# Designing a minibinder against an HxlR family transcriptional regulator

The target was a bacterial HxlR family transcriptional regulator.

Target sequence: MLDNRSGCPINLTMEVIGDRWSLVVIRDMMFGNRRHFRELLENSMEGIASNILSARLKHLVDIGLLSRSDDPSHKQKVIYSLSESAIQLVPVMATIGAWGRRHRPATRELSIRAQLLEEGGPELWEEFMDELRVLHLGASPKSEFSVLQKLTEAFQAAAEATKSELPSSDRDKIK

Starting binder sequence: SSEAELRRREVAEAFELLRQYAEARKNKSKDIAKTVSLAIKSARLIKKYGTPEQKAEFYRIYRAAD

The two are predicted to dock like this:
């Protein structure tokens, strides 16, 4: 049993988000506004299994990247929220996406948000984090401009363009 | 002053980028990344340099184009 992993900040980060699913779940909460178990499960582009999603959400809550509470709009549902420390993963998400876009076989429609985040740089990342603080932490809005709305619209437009260029049997593979 | 000149130039740039955004939306441009970048950059400039009146005008035009 290894309880003595190093104090290297990269190692400490990997102990929290270094599995195949934790960052992907956070991505879907950040960009897809998926706040409920069923939403995360049904809209997973990578096909997460329900037992894995359950374990990942428990892990993320236990270590303080997520919080959970009763949904005031849906008494029988739990809502998951990003913590401040999870929101501060926005720059990490932007740079990991930029690396993936350059070095992995990323598709155009799934790359467009990473492209826009990279091009916008730290000032855009700060705006996005402020927006997430409103949505997840109840902060007061600071801007009429929604970064999330624009990123979502860009993704939807790119996805629709790709779908219209495919044979009809293939169109159902793009969500 | 040179600071006032800078602010005037950057606000003019914000409205020029907004004009390009509105035209790209009207023409249903297929260059989605460029179209969204126009909105992002223009909004950042008006936030940084615009007066409250200029911001109000900017967002009225932006919402009409969006």
């Amino acid at each position: 049993m290894l309880d003595n992993r190093s104090g290297c900040p990269i190692n400490l980060t990997m102990e929290v988000i270094g599995d195949r699913w934790s960052l992907v779940v956070i991505r879907d909460m950040m960009f897809g506004n998926r706040r409920h178990f069923r939403e995360l499960l049904e809209n997973s582009m990578e096909g997460i299994a329900s037992n894995i999603l359950s374990a990942r959400l428990k892990h993320l809550v236990d270590i303080g990247l997520l919080s959970r509470s009763d949904d005031p709009s849906h008494k029988q549902k739990v809502i998951y929220s990003l913590s401040e420390s999870a929101i501060q993963l926005v720059p990490v998400m932007a740079t990991i996406g930029a690396w993936g876009r350059r070095h992995r076989p990323a598709t155009r429609e799934l790359s467009i948000r990473a492209q826009l985040l990279e091009e916008g740089g730290p000032e855009l990342w700060e705006e996005f984090m402020d927006e997430l603080r409103v949505l997840h932490l109840g902060a007061s809005p600071k801007s009429e401009f929604s970064v999330l709305q624009k990123l979502t619209e860009a993704f939807q437009a790119a996805a629709e363009a790709t779908k219209s260029e495919l044979p009809s049997s293939d169109r159902d593979k793009i969500k | 002053s040179s600071e006032a000149e800078l602010r005037r130039r950057e606000v003019a740039e914000a409205f020029e980028l907004l004009r390009q955004y509105a035209e790209a939306r009207k023409n249903k441009s297929k260059d989605i990344a460029k179209t969204v970048s126009l909105a992002i950059k223009s909004a950042r400039l008006i936030k940084k340099y615009g007066t409250p009146e200029q911001k109000a005008e900017f967002y009225r035009i932006y919402r009409a184009a969006d």

All structures and effects on binding described here were predicted by computation, and none was measured.

## Helix 2 and its surroundings

The first mutant, I40F+D66S, was predicted to impair binding. It put an aromatic ring on binder helix 2 and removed an acidic side chain from the C-terminus. Neither it nor the starting design could be placed reliably on the target, so contacts offered no explanation. The start remained the running best.

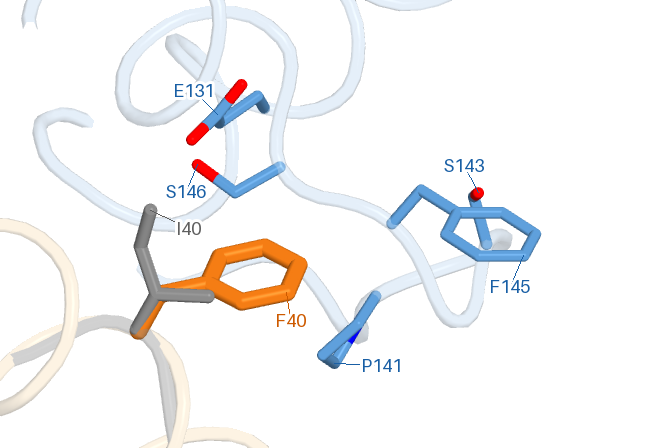
I40F near target F145 and S146, with the old binder laid onto the new pose; in close-ups the old side chain is gray, the new one orange and target residues blue. The close-ups each come from a single predicted structure, whose polar contacts are dashed; only those that persist from model to model count as bonds in the text.

S37A left predicted binding essentially unchanged. With or without this hydroxyl on helix 2, the binder's position was uncertain, and the replacement was not kept.

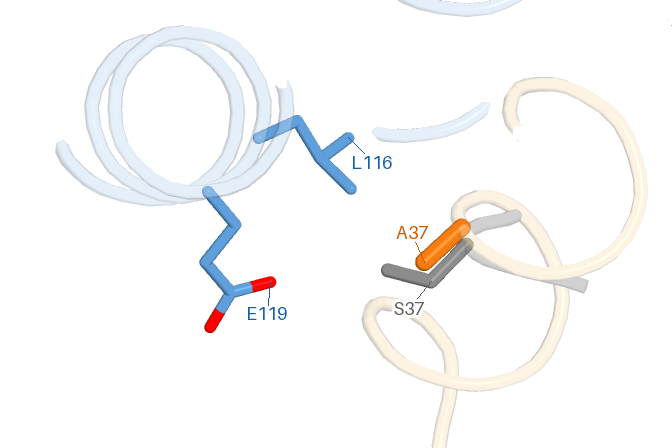
S37A with target L116 and E119.

Y21S+I32M was less likely to bind, by the model, and was set aside. It removed a ring from helix 1 and put a more flexible side chain on helix 2. Again, there was no dependable binding mode from which to read a cause.

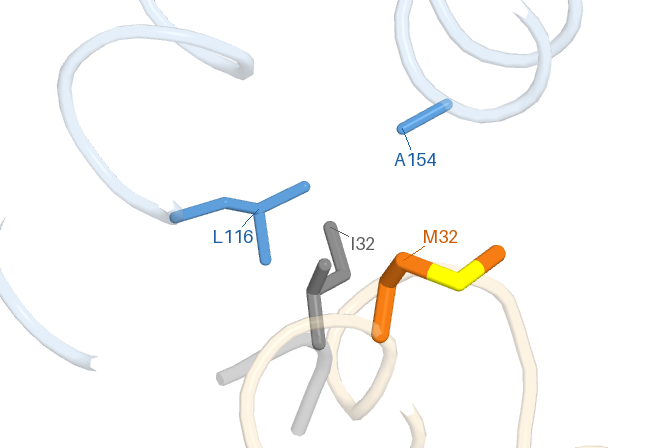
I32M near target L116 and A154, with the old binder laid onto the new pose.

A33L was predicted to improve binding and became the running best. The binder now took a defined position, with L33, early in helix 2, resting against target I112, Q115 and L116. Leucine reaches farther than alanine, and probably anchored the binder by covering this largely nonpolar patch of target helix.

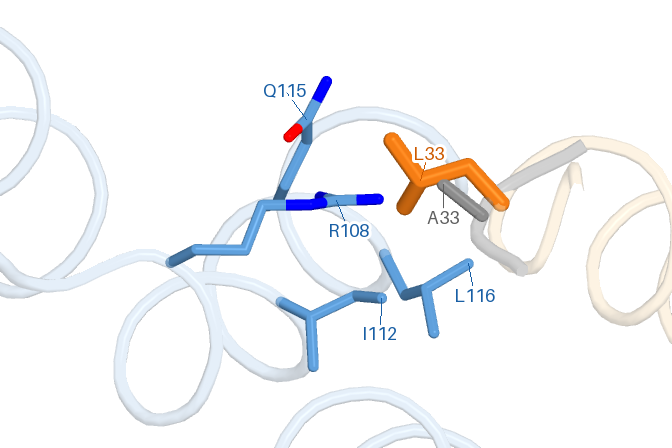
A33L with target R108, I112, Q115 and L116.

With L33A+V36I, the modelled interface deteriorated, and neither replacement was kept. Binder V36, a turn along from L33, had lain against target L116, K150 and A154, but now the whole placement became uncertain again. Undoing the leucine was a likely cause, though the effect of the larger isoleucine could not be separated from it.

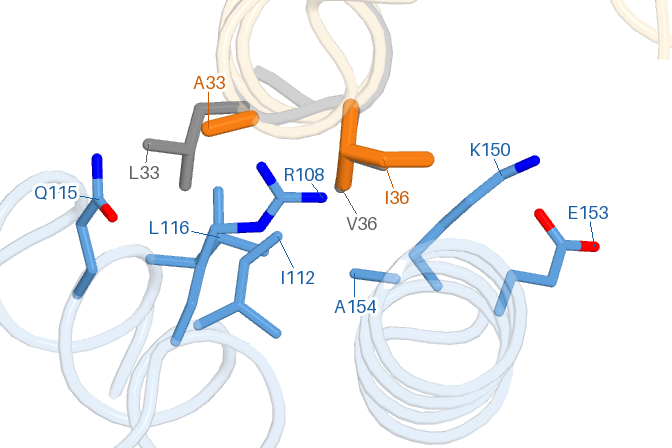
L33A+V36I with target I112, Q115, L116, K150 and A154.

S29D+V36T+Y59F was predicted to destabilize the complex and was dropped. Binder loop position 29 had no lasting contact in either form, and F59 on helix 3 met target E144 and F145 as tyrosine had. T36 still touched target L116 but lost K150 and A154. Elsewhere, binder K47 reached target S143, while binder R25 lost its salt bridge to target E153. Threonine has a hydroxyl in place of a valine methyl group, which may have suited this nonpolar contact poorly.

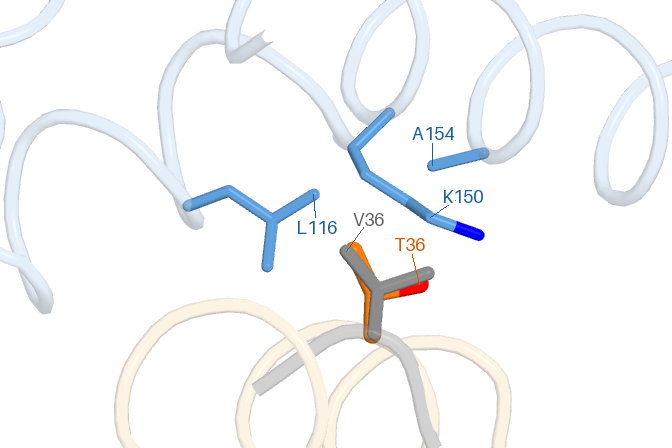
V36T with target L116, K150 and A154.

## Helices 2 and 3 around target F145

K26R+I40L+Y59M was predicted to boost binding, and all three replacements were carried forward. Binder position 26 stayed out of steady contact, and M59 preserved the packing against target E144 and F145. I40 had touched target L124 and F145, whereas L40 also reached L116 and V147. Leucine branches farther from the backbone and may have fitted this hydrophobic surface better, although it was not tested alone. Polar contacts shifted too: binder K48 gained a salt bridge to target E123, binder K47 lost one to target E127, and binder R44 lost a hydrogen bond to the target backbone at G120.

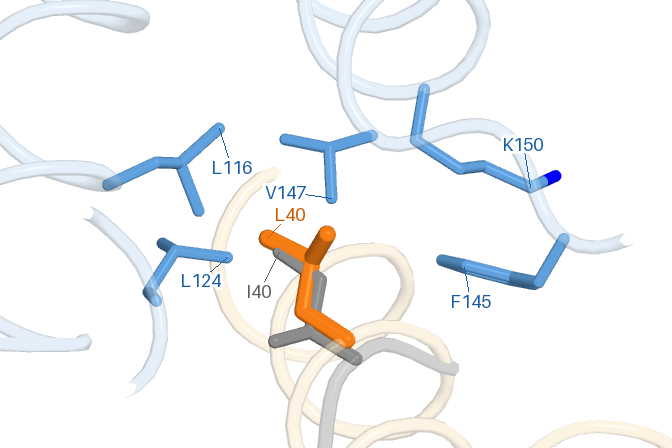
I40L among target L116, L124, F145, V147 and K150.

S37N+Y62D+R63K was predicted to stabilize the complex, making it the new running best. Binder S37 had only grazed target L116 and E119, while the longer N37 hydrogen-bonded to E119. On helix 3, Y62 had leaned on target F145 and K150 and hydrogen-bonded to the lysine. D62 still touched F145 and formed a salt bridge with K150, and K63 retained the arginine's salt bridge to target E144.

On helix 1, Y21 and R25 gained contact with target E153, and R25 moved clear of the like charge of target K150. Binder A39 lost target F145, and binder L40 lost target V147. Better polar pairing plausibly outweighed these losses, but no single replacement could be credited.

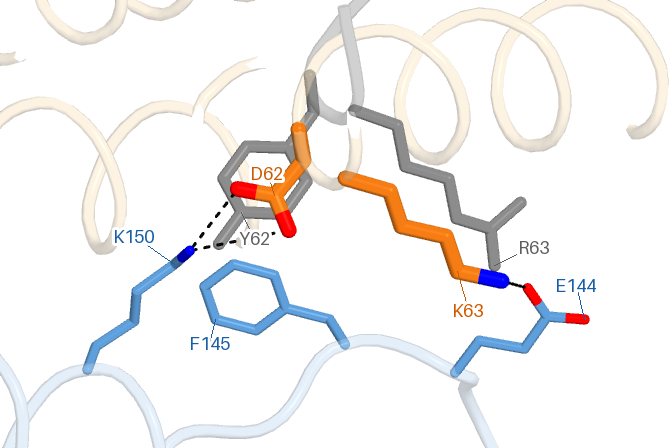
Y62D+R63K with target E144, F145 and K150.

K30Q+L40V was predicted to diminish binding sharply and was discarded. Binder K30 sat in a loop without a steady partner, whereas L40 had spanned target L116, L124, F145 and K150. The mutant could no longer be positioned reliably. Valine was the likelier cause, being shorter than leucine and less favorable in a helix.

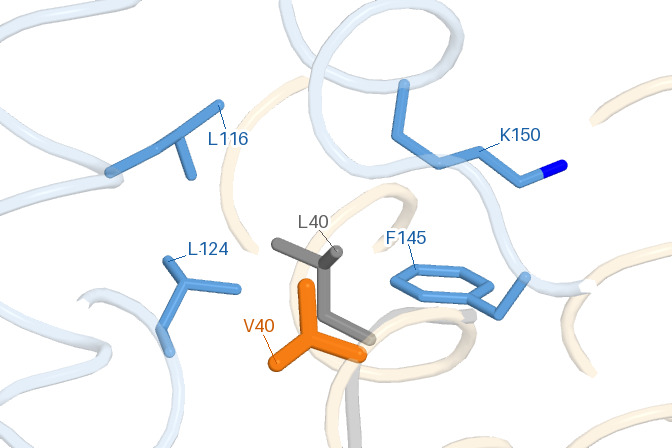
L40V with target L116, L124, F145 and K150.

The modelled interface deteriorated greatly under A43I, so alanine stayed. This helix 2 residue had touched target F145, and isoleucine reached K150 as well, but binder L40 and D62 both lost F145. The bulkier side chain probably crowded its neighbors away from the ring. A contact gained at one position can come at the expense of those around it.

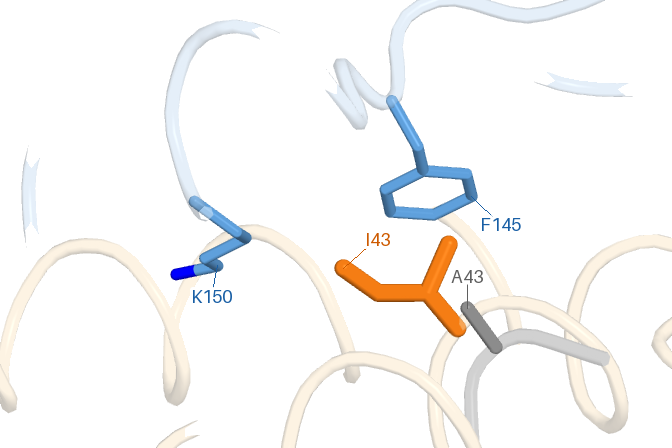
A43I with target F145 and K150.

R44H+M59R was far less likely to bind, by the model, and was not adopted. Binder H44 kept the arginine's contact with target E123 and added hydrogen bonds to E123 and E127. Binder R59 formed a salt bridge with target E144 but left F145. Meanwhile binder K63 lost its own bridge to E144, and binder K47 gained one to target D130. The new polar contacts, which must compete with water, may have been a poor exchange for nonpolar cover over F145.

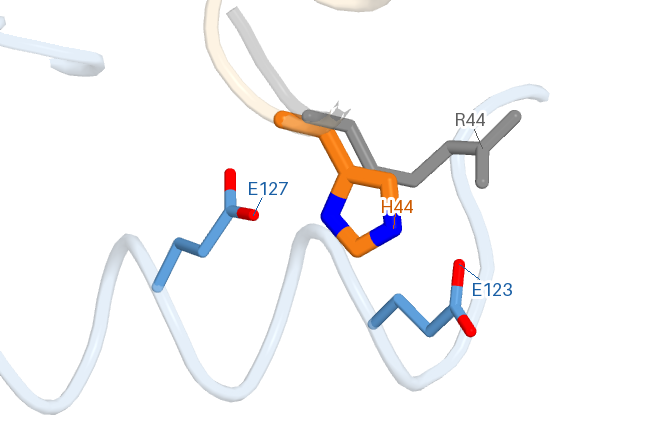
R44H with target E123 and E127.

## The surface around target K150

V36N was predicted to impair binding severely, and valine was retained. Binder V36 had nestled against target L116, K150 and A154, but with asparagine no clear binding mode remained. Burying an amide without hydrogen-bond partners is costly, so this position probably needed a nonpolar side chain, a reading consistent with the earlier mutant containing V36T.

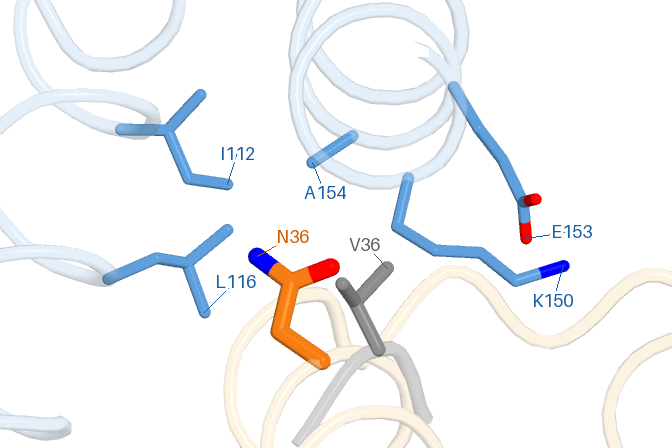
V36N laid onto the earlier design's pose, with target I112, L116, K150, E153 and A154.

E13R+A39V was predicted to improve binding and became the running best. Position 13 on helix 1 had no persistent target contact before or after. On helix 2, A39 had touched only target K150, while V39 also reached F145. Binder Y21 and R25 lost their packing against target E153, Y21 lost its hydrogen bond there too, and R25 again lay near the positive charge of K150. Filling space beside F145 may have outweighed those costs, though R13 could also have contributed.

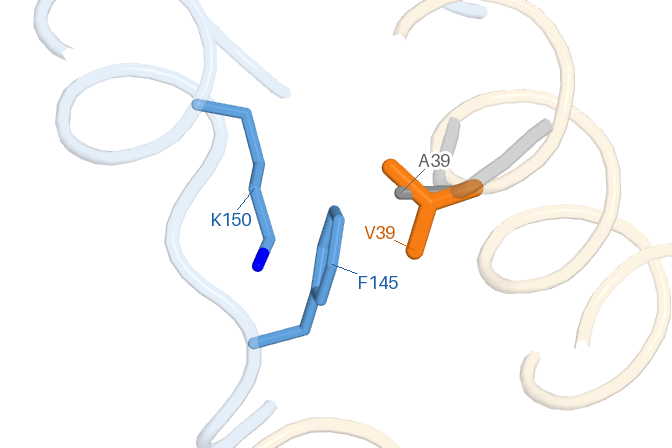
A39V with target F145 and K150.

## The edges of the interface

M59Y was predicted to destabilize the complex strongly, so methionine stayed. Binder M59 had lain against target E144 and F145, but the restored tyrosine touched only E144. Tyrosine had reached F145 in earlier designs, which suggested that flexible methionine fitted better once the surrounding side chains had changed.

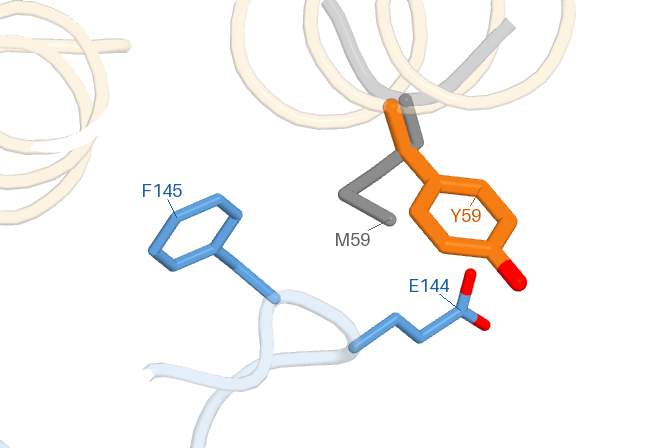
M59Y with target E144 and F145.

Y21L+N37H+M59H made the binder much less likely to bind, by the model, and was dropped. Binder Y21 had hydrogen-bonded to target K150 and N37 to target E119, while M59 had covered target E144 and F145. Leucine's side chain cannot hydrogen-bond, and histidine differs in shape from both asparagine and methionine. With no trustworthy placement for the mutant, the loss could not be traced to one site.

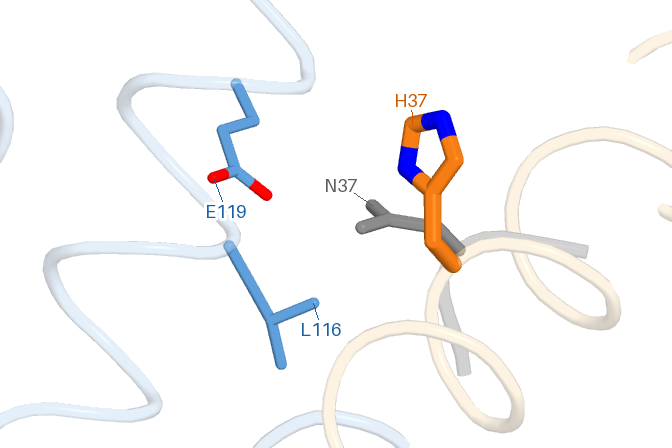
N37H with target L116 and E119.

For I32E+D62Q, the modelled interface deteriorated badly, leaving the running best unchanged. Binder I32 had sat among target I112, A154, A157 and A158. Glutamate kept only A157 of these and formed a salt bridge with target R108. Neutral Q62 touched target F145 but gave up the salt bridge to K150. Binder R25 also lost its bridge to target E153, and L40 its contact with target K150. The new charge pair apparently could not repay the lost hydrophobic packing and salt bridges.

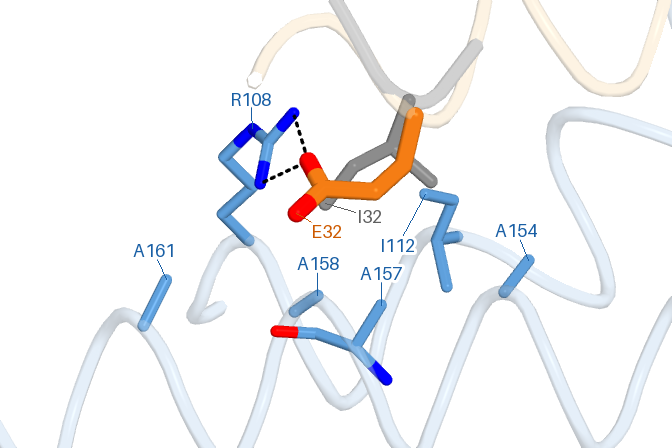
I32E with target R108, I112, A154, A157 and A158.

R25Q+F58V+K63V was predicted to diminish binding greatly and was not kept. Binder R25 had paired with target E153, despite lying near K150. On helix 3, F58 had rested on target F145, while K63 by now only brushed E144. The mutant's position was unresolved, but removing the salt bridge, shrinking the aromatic side chain or both could have been responsible.

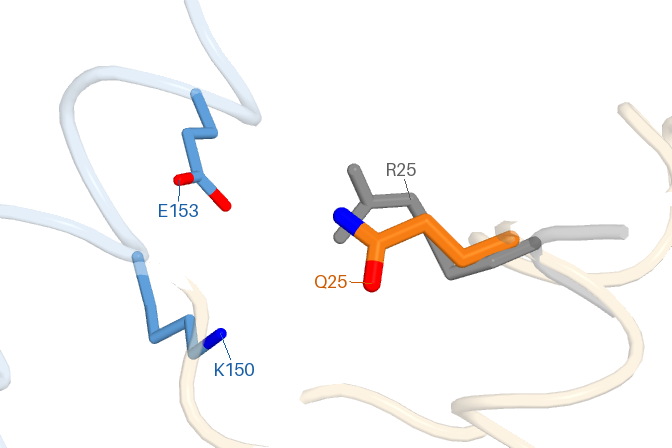
R25Q laid onto the earlier design's pose, with target K150 and E153.

L33H was predicted to impair binding, and leucine was retained. Binder H33 kept the contacts with target Q115 and L116, reached E119, and hydrogen-bonded to Q115 and E119. These additions did not explain the decline. Possibly stripping water from the polar ring beside L116 cost more than the hydrogen bonds returned.

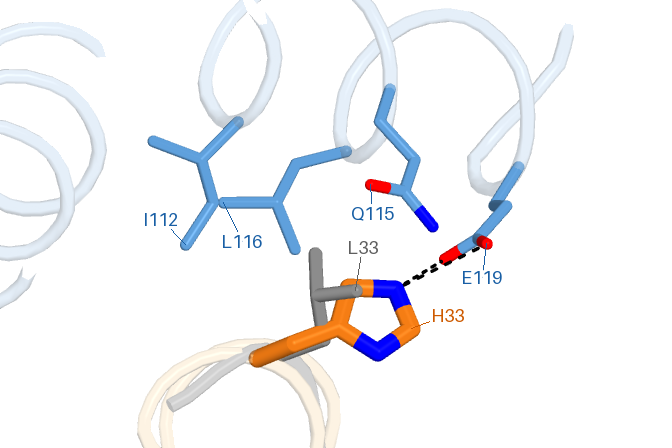
L33H with target I112, Q115, L116 and E119.

## The interface as a whole

The best design overall carried E13R+K26R+A33L+S37N+A39V+I40L+Y59M+Y62D+R63K. It was predicted to bind far better than the start, and its interface was modelled with confidence.

Final binder sequence: SSEAELRRREVARAFELLRQYAEARRNKSKDILKTVNLVLKSARLIKKYGTPEQKAEFMRIDKAAD

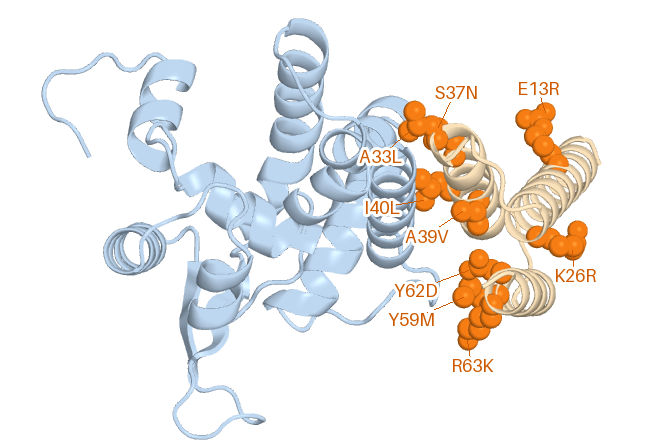
The final complex, with the target pale blue, the binder pale orange and side chains that differ from the start as orange spheres.

The predictions favored a nonpolar face on binder helix 2, with I32, L33 and V36 covering the target surface around I112, L116 and A154, and L40 linking target L116 and L124 to F145. Around that target ring, size and shape mattered: the favored arrangement had valine at binder position 39, a small alanine at 43, aromatic F58 and flexible M59. The clearest evidence concerned L33, V36, A43 and M59, each tested by a single replacement.

Around this core, the predictions favored complementary polar groups, although these were changed only in combination. Binder N37 hydrogen-bonded to target E119, binder R25 paired with target E153, and binder Y21 and the acidic D62 and D66 engaged target K150. The changes to avoid, by the model, were polar side chains at binder positions 32, 33 and 36, shorter ones at 33 and probably 40 and 58, extra bulk at 43, and replacements at 59 that gave up contact with target F145.